# Side-chain replacements in an antibody Fv against a Mucorales NAD(P)-binding protein

The site on this NAD(P)-binding protein from Mucorales poses a problem of mixed chemistry. Acidic and basic side chains lie close together across helices, strands and a glycine-rich loop, with small nonpolar patches among them. A binder has to accommodate both charges while covering the surface between them. All structures and binding effects described here come from computation, and none has been measured in a laboratory.

Target sequence: MTGQRLSGKVAIVTGAASGIGFETAVLFAKEGAKVVCADLNEEGTKRTVAKIAEIVGKEGTSVPFKVDVSKEAEVKALVDKAVDTFGKGYRKETRAGKH

Starting Fv: VH: EVQLVESGGGLIQPGGSLRLSCVVSGFKIDYYAFSWIRQAPGKGLEWVSVIRILGRTSYADSVKGRFTISRDSSQNTLYLQMNSLRAEDTAVYYCARIRASTAAWGQGTLVTVSS VL: DIQMTQSPSPLSASVGDRVTITCQASQDISNNLNWYQQKPGKAPKLLIHDINRLSAGVPSRFSGSGSGTDFTFTISSLQPEDIATYYCQQLNLFRTTFGGGTKVEIK

Residues are numbered sequentially along each chain, not by an antibody numbering scheme. Each trial is made from the working design, the best one so far, and compared with it.

## 1. Heavy-chain I98V

The model rates I98V as roughly neutral for binding. In CDR-H3, valine rests against target loop residue Glu59 as isoleucine does, so the extra carbon appears dispensable. Elsewhere, heavy-chain Leu54 loses contact with target Arg47. The working design keeps Ile98.

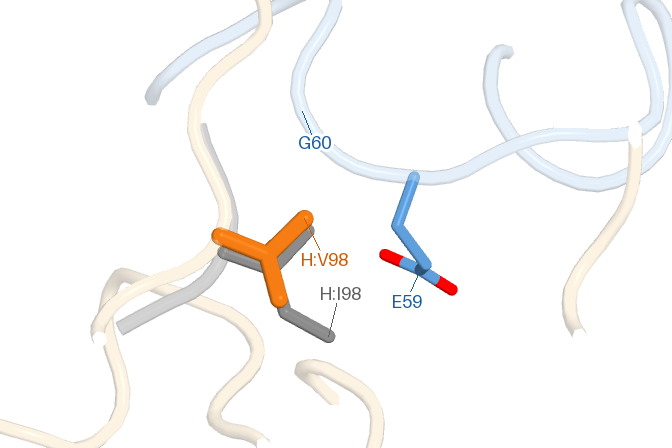
Heavy-chain I98V near target Glu59 and Gly60, with the old side chain in gray, the new one in orange and target residues in blue. In every panel, a dashed line is a polar contact in that particular model; the text goes by what most predictions agree on, which may be fewer bonds.

## 2. Heavy-chain Y31K/Y32W

With Y31K/Y32W, predicted binding deteriorates sharply. In CDR-H1, Tyr31 hydrogen-bonds to target Glu42 and lies against Lys46 and Pro64, while Tyr32 covers target Val63 and hydrogen-bonds to Lys81. The variant has no reliable placement. Charge repulsion at 31 or extra bulk at 32 could be responsible, and both tyrosines stay.

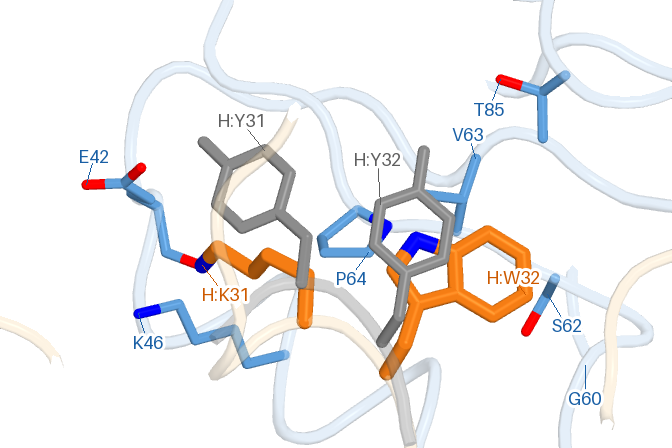
Heavy-chain Y31K/Y32W laid onto the earlier pose, near target Glu42, Lys46, Val63 and Pro64.

## 3. Heavy-chain I98P

In the I98P variant, the predicted bond with the target is about as strong as in the working design. Proline gives up the contact with target Glu59, and heavy-chain Ala100 loses target Gly60 and Thr61, while heavy-chain Arg99 reaches Gly60. These contacts appear individually expendable. Proline is not adopted.

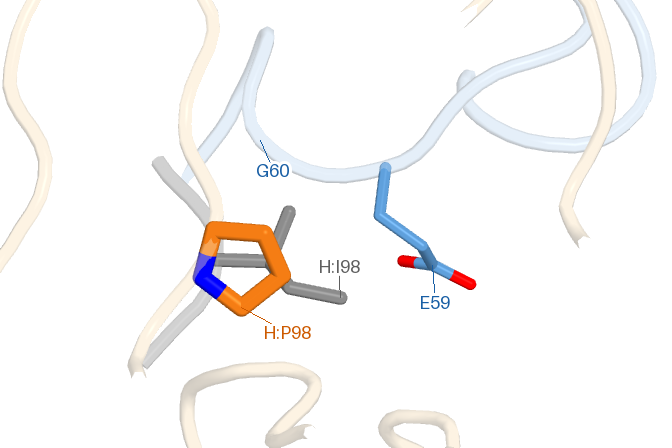
Heavy-chain I98P beside target Glu59 and Gly60.

## 4. Heavy-chain D30L/I98R

D30L/I98R ranks as a clear loser for predicted binding. Leucine cannot make the salt bridge from CDR-H1 Asp30 to target Lys46. Arginine at 98 might pair with target Glu59, but it also brings bulk and positive charge near target Lys58. No dependable pose emerges to distinguish these effects, and neither replacement is kept.

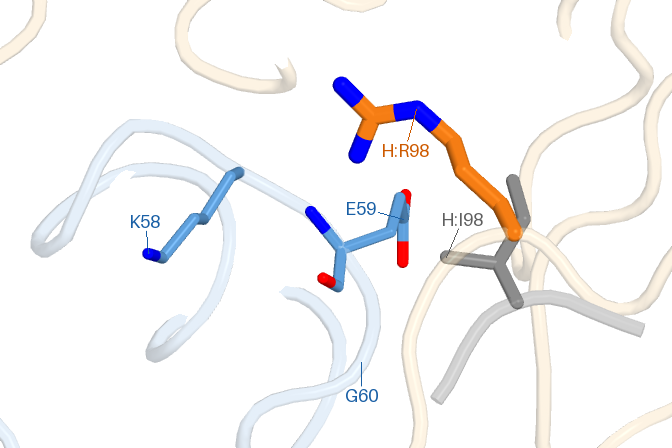
Heavy-chain I98R laid onto the earlier pose, near target Lys58, Glu59 and Gly60.

## 5. Heavy-chain Y31F and light-chain N31Q

For Y31F/N31Q, modelled binding falls far below that of the working design. Without the hydroxyl, heavy-chain Phe31 cannot hydrogen-bond to target Glu42 and retains only the Lys46 contact. Heavy-chain Ile53 also loses target Pro64. In CDR-L1, Asn31 only grazes target Lys58, and glutamine makes no consistent contact. The missing hydroxyl is the likelier cause, though it is not isolated. Both replacements are dropped.

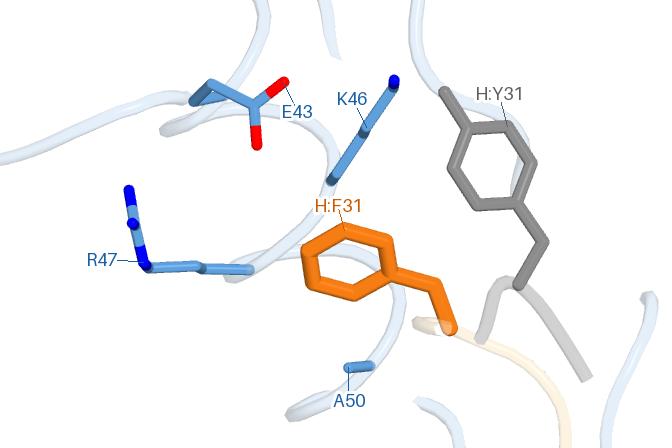
Heavy-chain Y31F near target Glu43, Lys46, Arg47 and Ala50, with the old binder laid onto the new pose.

## 6. Heavy-chain A100S and light-chain D50Q

The A100S/D50Q variant is expected to bind much more weakly. CDR-H3 Ala100 nestles against target Lys34 and Thr61 and forms a backbone hydrogen bond with Gly60, whereas serine only brushes this region. CDR-L2 Asp50 forms salt bridges with target Lys34 and Lys58, both lost with neutral glutamine. Either loss could matter, and the original residues remain.

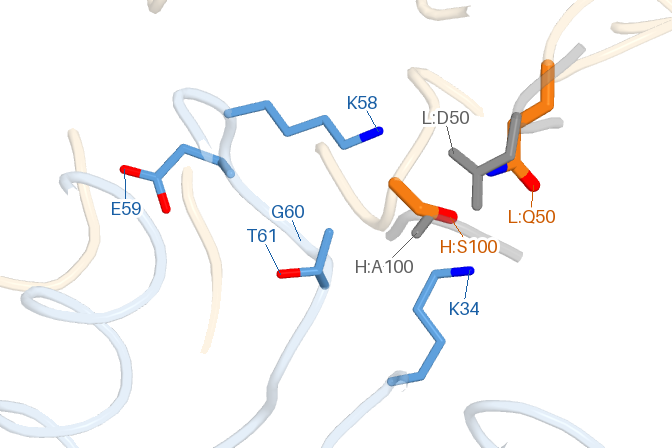
Heavy-chain A100S and light-chain D50Q around target Lys34, Lys58, Gly60 and Thr61.

## 7. Heavy-chain R52H and light-chain H49D

The calculation makes R52H/H49D a loser for binding. CDR-H2 Arg52 forms salt bridges with target Glu54 and Glu59, but the shorter, mostly neutral histidine scarcely reaches Glu59. Light-chain framework position 49 makes no stable contact with either side chain. Heavy-chain Arg99 also moves near the like-charged target Lys58. The lost salt bridges plausibly explain the decline, and the pair is discarded.

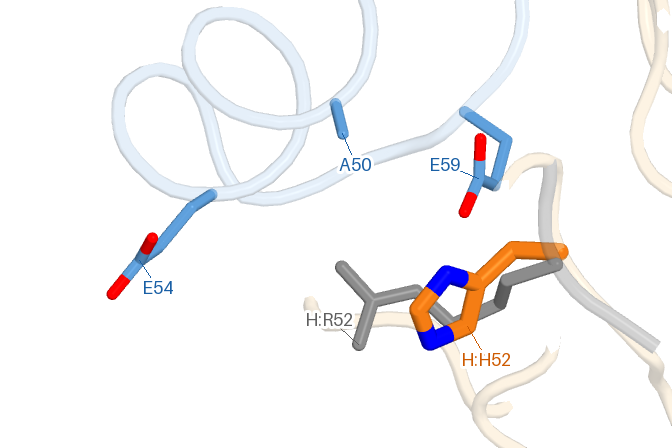
Heavy-chain R52H with target Ala50, Glu54 and Glu59.

## 8. Heavy-chain R52Y

With R52Y alone, predicted binding drops steeply. Tyrosine offers a ring and a hydroxyl but no charge to balance target Glu54 and Glu59, and the complex has no trustworthy pose. This single replacement shows that position 52 matters in its own right. Arg52 stays.

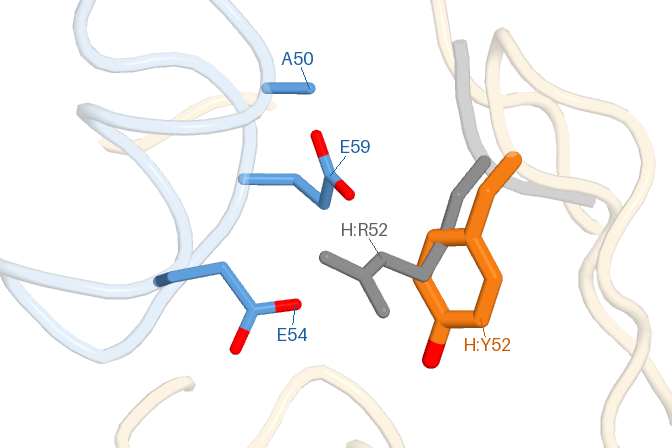
Heavy-chain R52Y laid onto the earlier pose, near target Ala50, Glu54 and Glu59.

## 9. Heavy-chain R52T

In the R52T variant, the computed bond with the target is far weaker. Threonine lacks the reach and charge that arginine presents to the two target glutamates, and the placement is again uncertain. Since both small and large neutral residues fare badly, size alone is an unlikely explanation. Threonine is not retained.

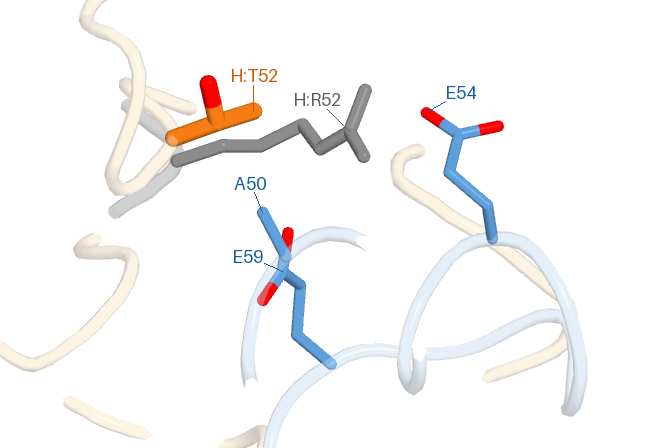
Heavy-chain R52T laid onto the earlier pose, near target Ala50, Glu54 and Glu59.

## 10. Heavy-chain A33Y

The model counts A33Y as a heavy loss for binding. The methyl group of CDR-H1 Ala33 sits against target Glu59, the same residue that heavy-chain Arg52 engages. The variant cannot be placed with confidence, which suggests that a ring crowds this spot. Ala33 remains.

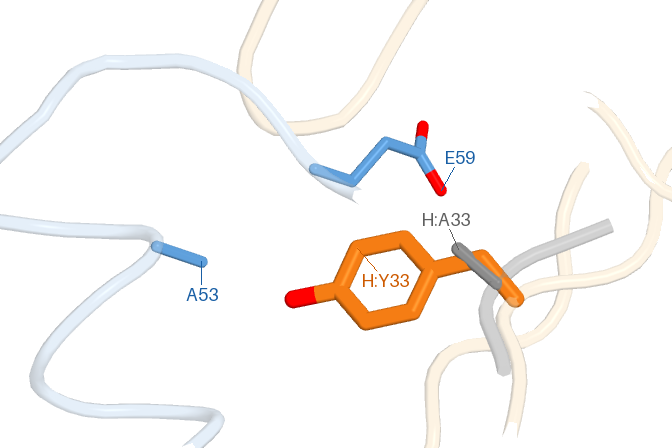
Heavy-chain A33Y beside target Ala53 and Glu59.

## 11. Heavy-chain Y32F/R52F

For Y32F/R52F, predicted binding deteriorates greatly. Phe32 keeps target Val63 and adds Thr85 but loses the hydrogen bond to Lys81. Phe52 touches target Glu59 without any salt bridge, and heavy-chain Ala33 and Ile98 lose that glutamate. New contacts from heavy-chain Tyr31 to target Phe65 and Lys66 do not compensate. The result fits a need for charge at 52 and leaves Y32F itself unresolved. Neither is kept.

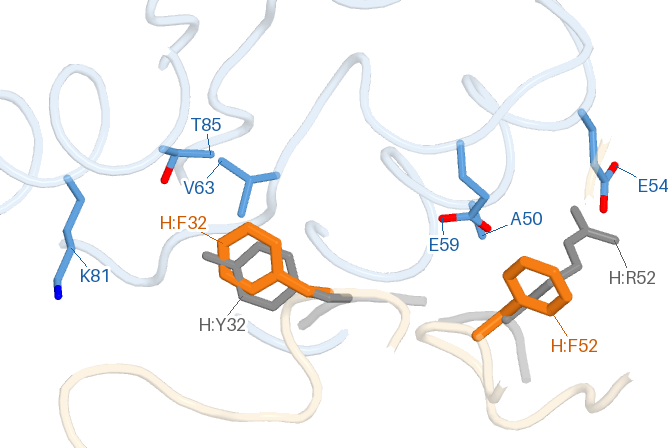
Heavy-chain Y32F/R52F with target Glu54, Glu59, Val63, Lys81 and Thr85.

## 12. Heavy-chain Y32Q

The Y32Q variant has a much weaker modelled hold on the target. Glutamine keeps neither of tyrosine's contacts, with target Val63 and Lys81. Nearby, heavy-chain Asp30 loses its salt bridge to target Lys46, and heavy-chain Tyr31 loses target Glu42, despite new contacts elsewhere with the target loop. The ring at 32 therefore seems to help seat CDR-H1, and Tyr32 stays.

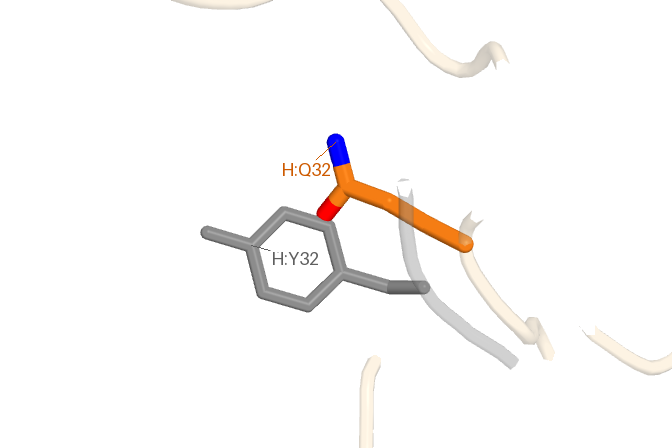
Heavy-chain Y32Q with the old binder laid onto the new pose, where no target residue is close enough to be drawn.

## 13. Heavy-chain S101N

S101N ranks as a winner for predicted binding. CDR-H3 Ser101 lies against target Phe86 and hydrogen-bonds to its backbone. Asparagine keeps the contact with Phe86 but bonds to the backbone of target Thr85, and heavy-chain Arg99 gains contact with Phe86. The longer amide may better reach the carbonyl groups at the end of this helix. S101N enters the working design.

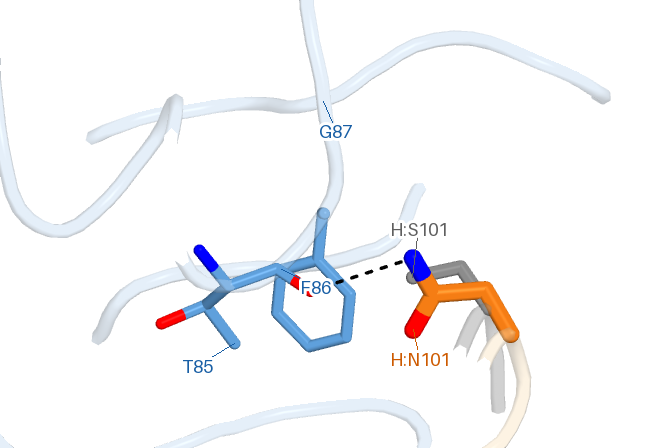
Heavy-chain S101N beside target Thr85, Phe86 and Gly87.

## 14. Heavy-chain R56K

With R56K, computed binding remains essentially unchanged. CDR-H2 Arg56 only skims target Glu54, and lysine preserves the charge without making a regular contact. The position appears peripheral, and the working design keeps arginine.

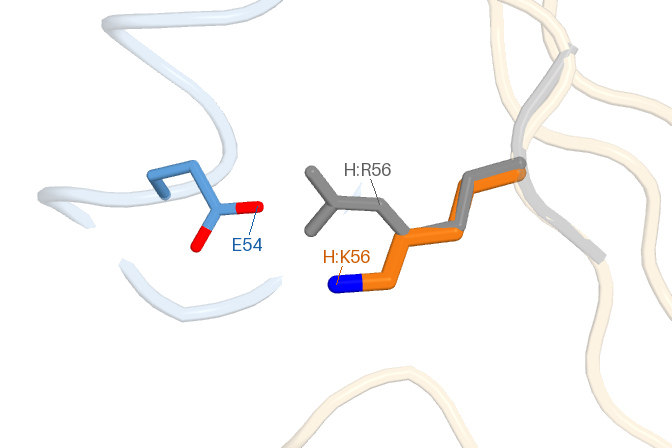
Heavy-chain R56K near target Glu54.

## 15. Heavy-chain K28Y/L54F

In the K28Y/L54F variant, the predicted bond is far weaker than in the working design. Tyrosine removes the salt bridge from CDR-H1 Lys28 to target Glu42. Phenylalanine puts a rigid ring where CDR-H2 Leu54 fits against target helix residues Lys46, Arg47 and Ala50. Without a reliable pose, lost charge and possible crowding cannot be separated. Both replacements are set aside.

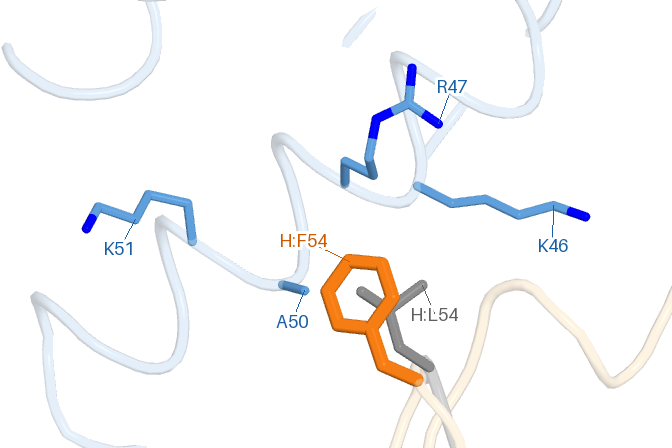
Heavy-chain L54F laid onto the earlier pose, near target Lys46, Arg47, Ala50 and Lys51.

## 16. Heavy-chain Y31R

The model judges Y31R a substantial loser for binding. Arginine gives up tyrosine's contacts with target Glu42 and Pro64 and ends up near the like-charged Lys46. The pose shifts, breaking the salt bridges of heavy-chain Lys28 and Asp30, although heavy-chain Arg99 gains one with target Glu59. Repulsion may contribute, but the feature shared by every replacement at 31 is loss of the phenolic hydroxyl. Tyr31 stays.

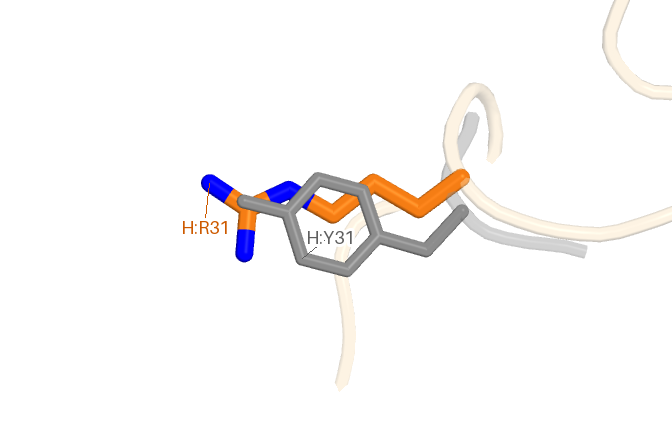
Heavy-chain Y31R with the old binder laid onto the new pose, where no target residue lies near enough to be drawn.

## 17. Heavy-chain R99L and light-chain N32F

For R99L/N32F, predicted binding improves on the working design. CDR-H3 Leu99 gives up arginine's hydrogen bond to the backbone of target Thr85, keeps contact with Thr85 and Phe86, and adds Gly60. CDR-L1 Phe32 trades asparagine's hydrogen bond to target Lys58 for broader coverage of Val56, Gly57 and Lys58. Burial of nonpolar surface probably outweighs the lost bonds, though neither replacement can be credited alone. Both are carried forward.

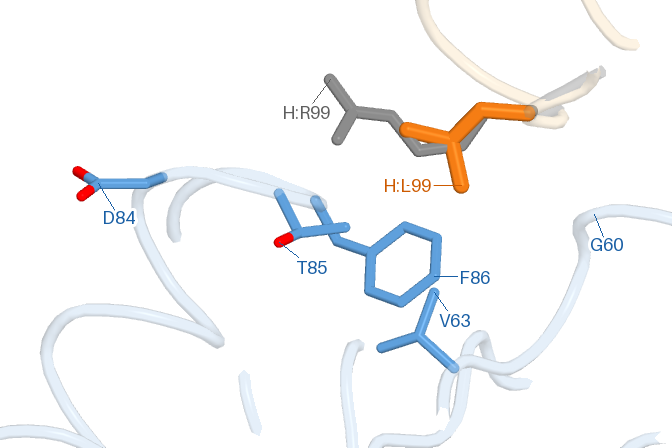
Heavy-chain R99L among target Gly60, Val63, Asp84, Thr85 and Phe86.

## 18. Heavy-chain D30S and light-chain L93Y

The D30S/L93Y variant is predicted to bind far more weakly. Serine relieves the proximity of heavy-chain Asp30 to the like-charged target Glu43 but forfeits the salt bridge with Lys46. CDR-L3 Tyr93 keeps leucine's backbone hydrogen bond with target Gly57. The lost salt bridge is the more evident cause, although the tyrosine may contribute. Neither is adopted.

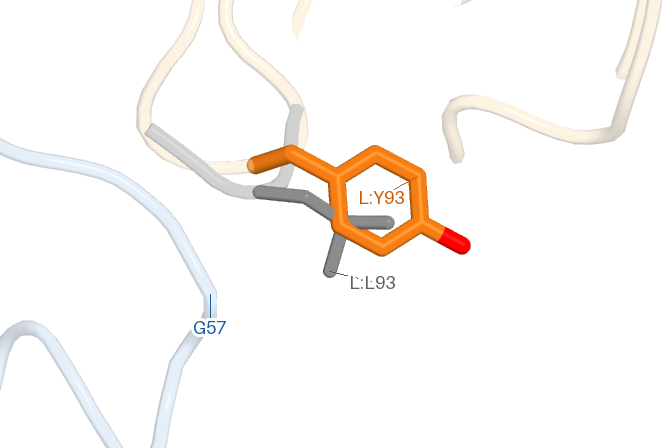
Light-chain L93Y beside target Gly57.

## The resulting design

The best design combines heavy-chain R99L/S101N with light-chain N32F. Its predicted binding is far better than that of the starting Fv, and its interface is modelled with confidence.

Final Fv: VH: EVQLVESGGGLIQPGGSLRLSCVVSGFKIDYYAFSWIRQAPGKGLEWVSVIRILGRTSYADSVKGRFTISRDSSQNTLYLQMNSLRAEDTAVYYCARILANTAAWGQGTLVTVSS VL: DIQMTQSPSPLSASVGDRVTITCQASQDISNFLNWYQQKPGKAPKLLIHDINRLSAGVPSRFSGSGSGTDFTFTISSLQPEDIATYYCQQLNLFRTTFGGGTKVEIK

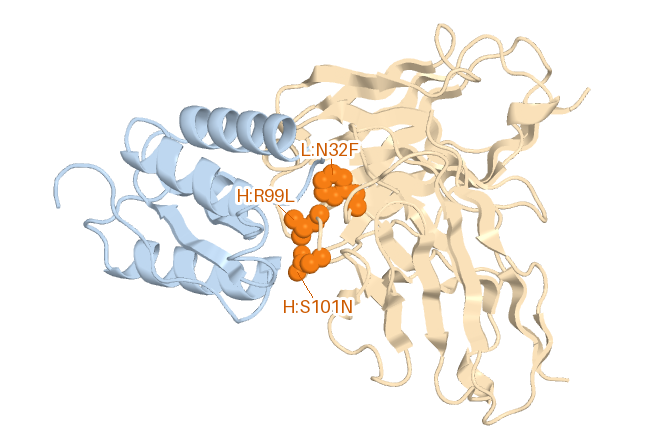
The whole final complex, with the target in pale blue, the binder in pale orange and side chains that differ from the start as orange spheres.

## What the target wants from a binder

The predictions favor preserving a set of matched charges. The best-supported is heavy-chain Arg52, which pairs with target Glu59 in the final model. Heavy-chain Lys28 opposite target Glu42, heavy-chain Asp30 opposite target Lys46, and light-chain Asp50 between target Lys34 and Lys58 also appear worth keeping, although each is tested only alongside another replacement.

In the heavy-chain CDR-H1, the models favor tyrosine at 31 for its hydrogen bond to target Glu42, an aromatic ring at 32 over target Val63, and a small residue at 33. Heavy-chain Ile53 and Leu54 provide aliphatic cover for the target helix around Ala50, and heavy-chain Ala100 fits close to the target loop.

The predicted gains come from heavy-chain Asn101, which bonds to the target backbone at Thr85 and Phe86, and from the nonpolar pair of heavy-chain Leu99 and light-chain Phe32, which cover target Phe86 and the Val56 to Lys58 stretch respectively. Heavy-chain 98 tolerates valine or proline, and 56 tolerates lysine, without predicted benefit.

On the heavy chain, the predictions argue against a neutral residue at 52, a positive charge at 31, glutamine at 32 and bulk at 33. More generally, they favor adding nonpolar contact where it leaves the existing salt bridges intact.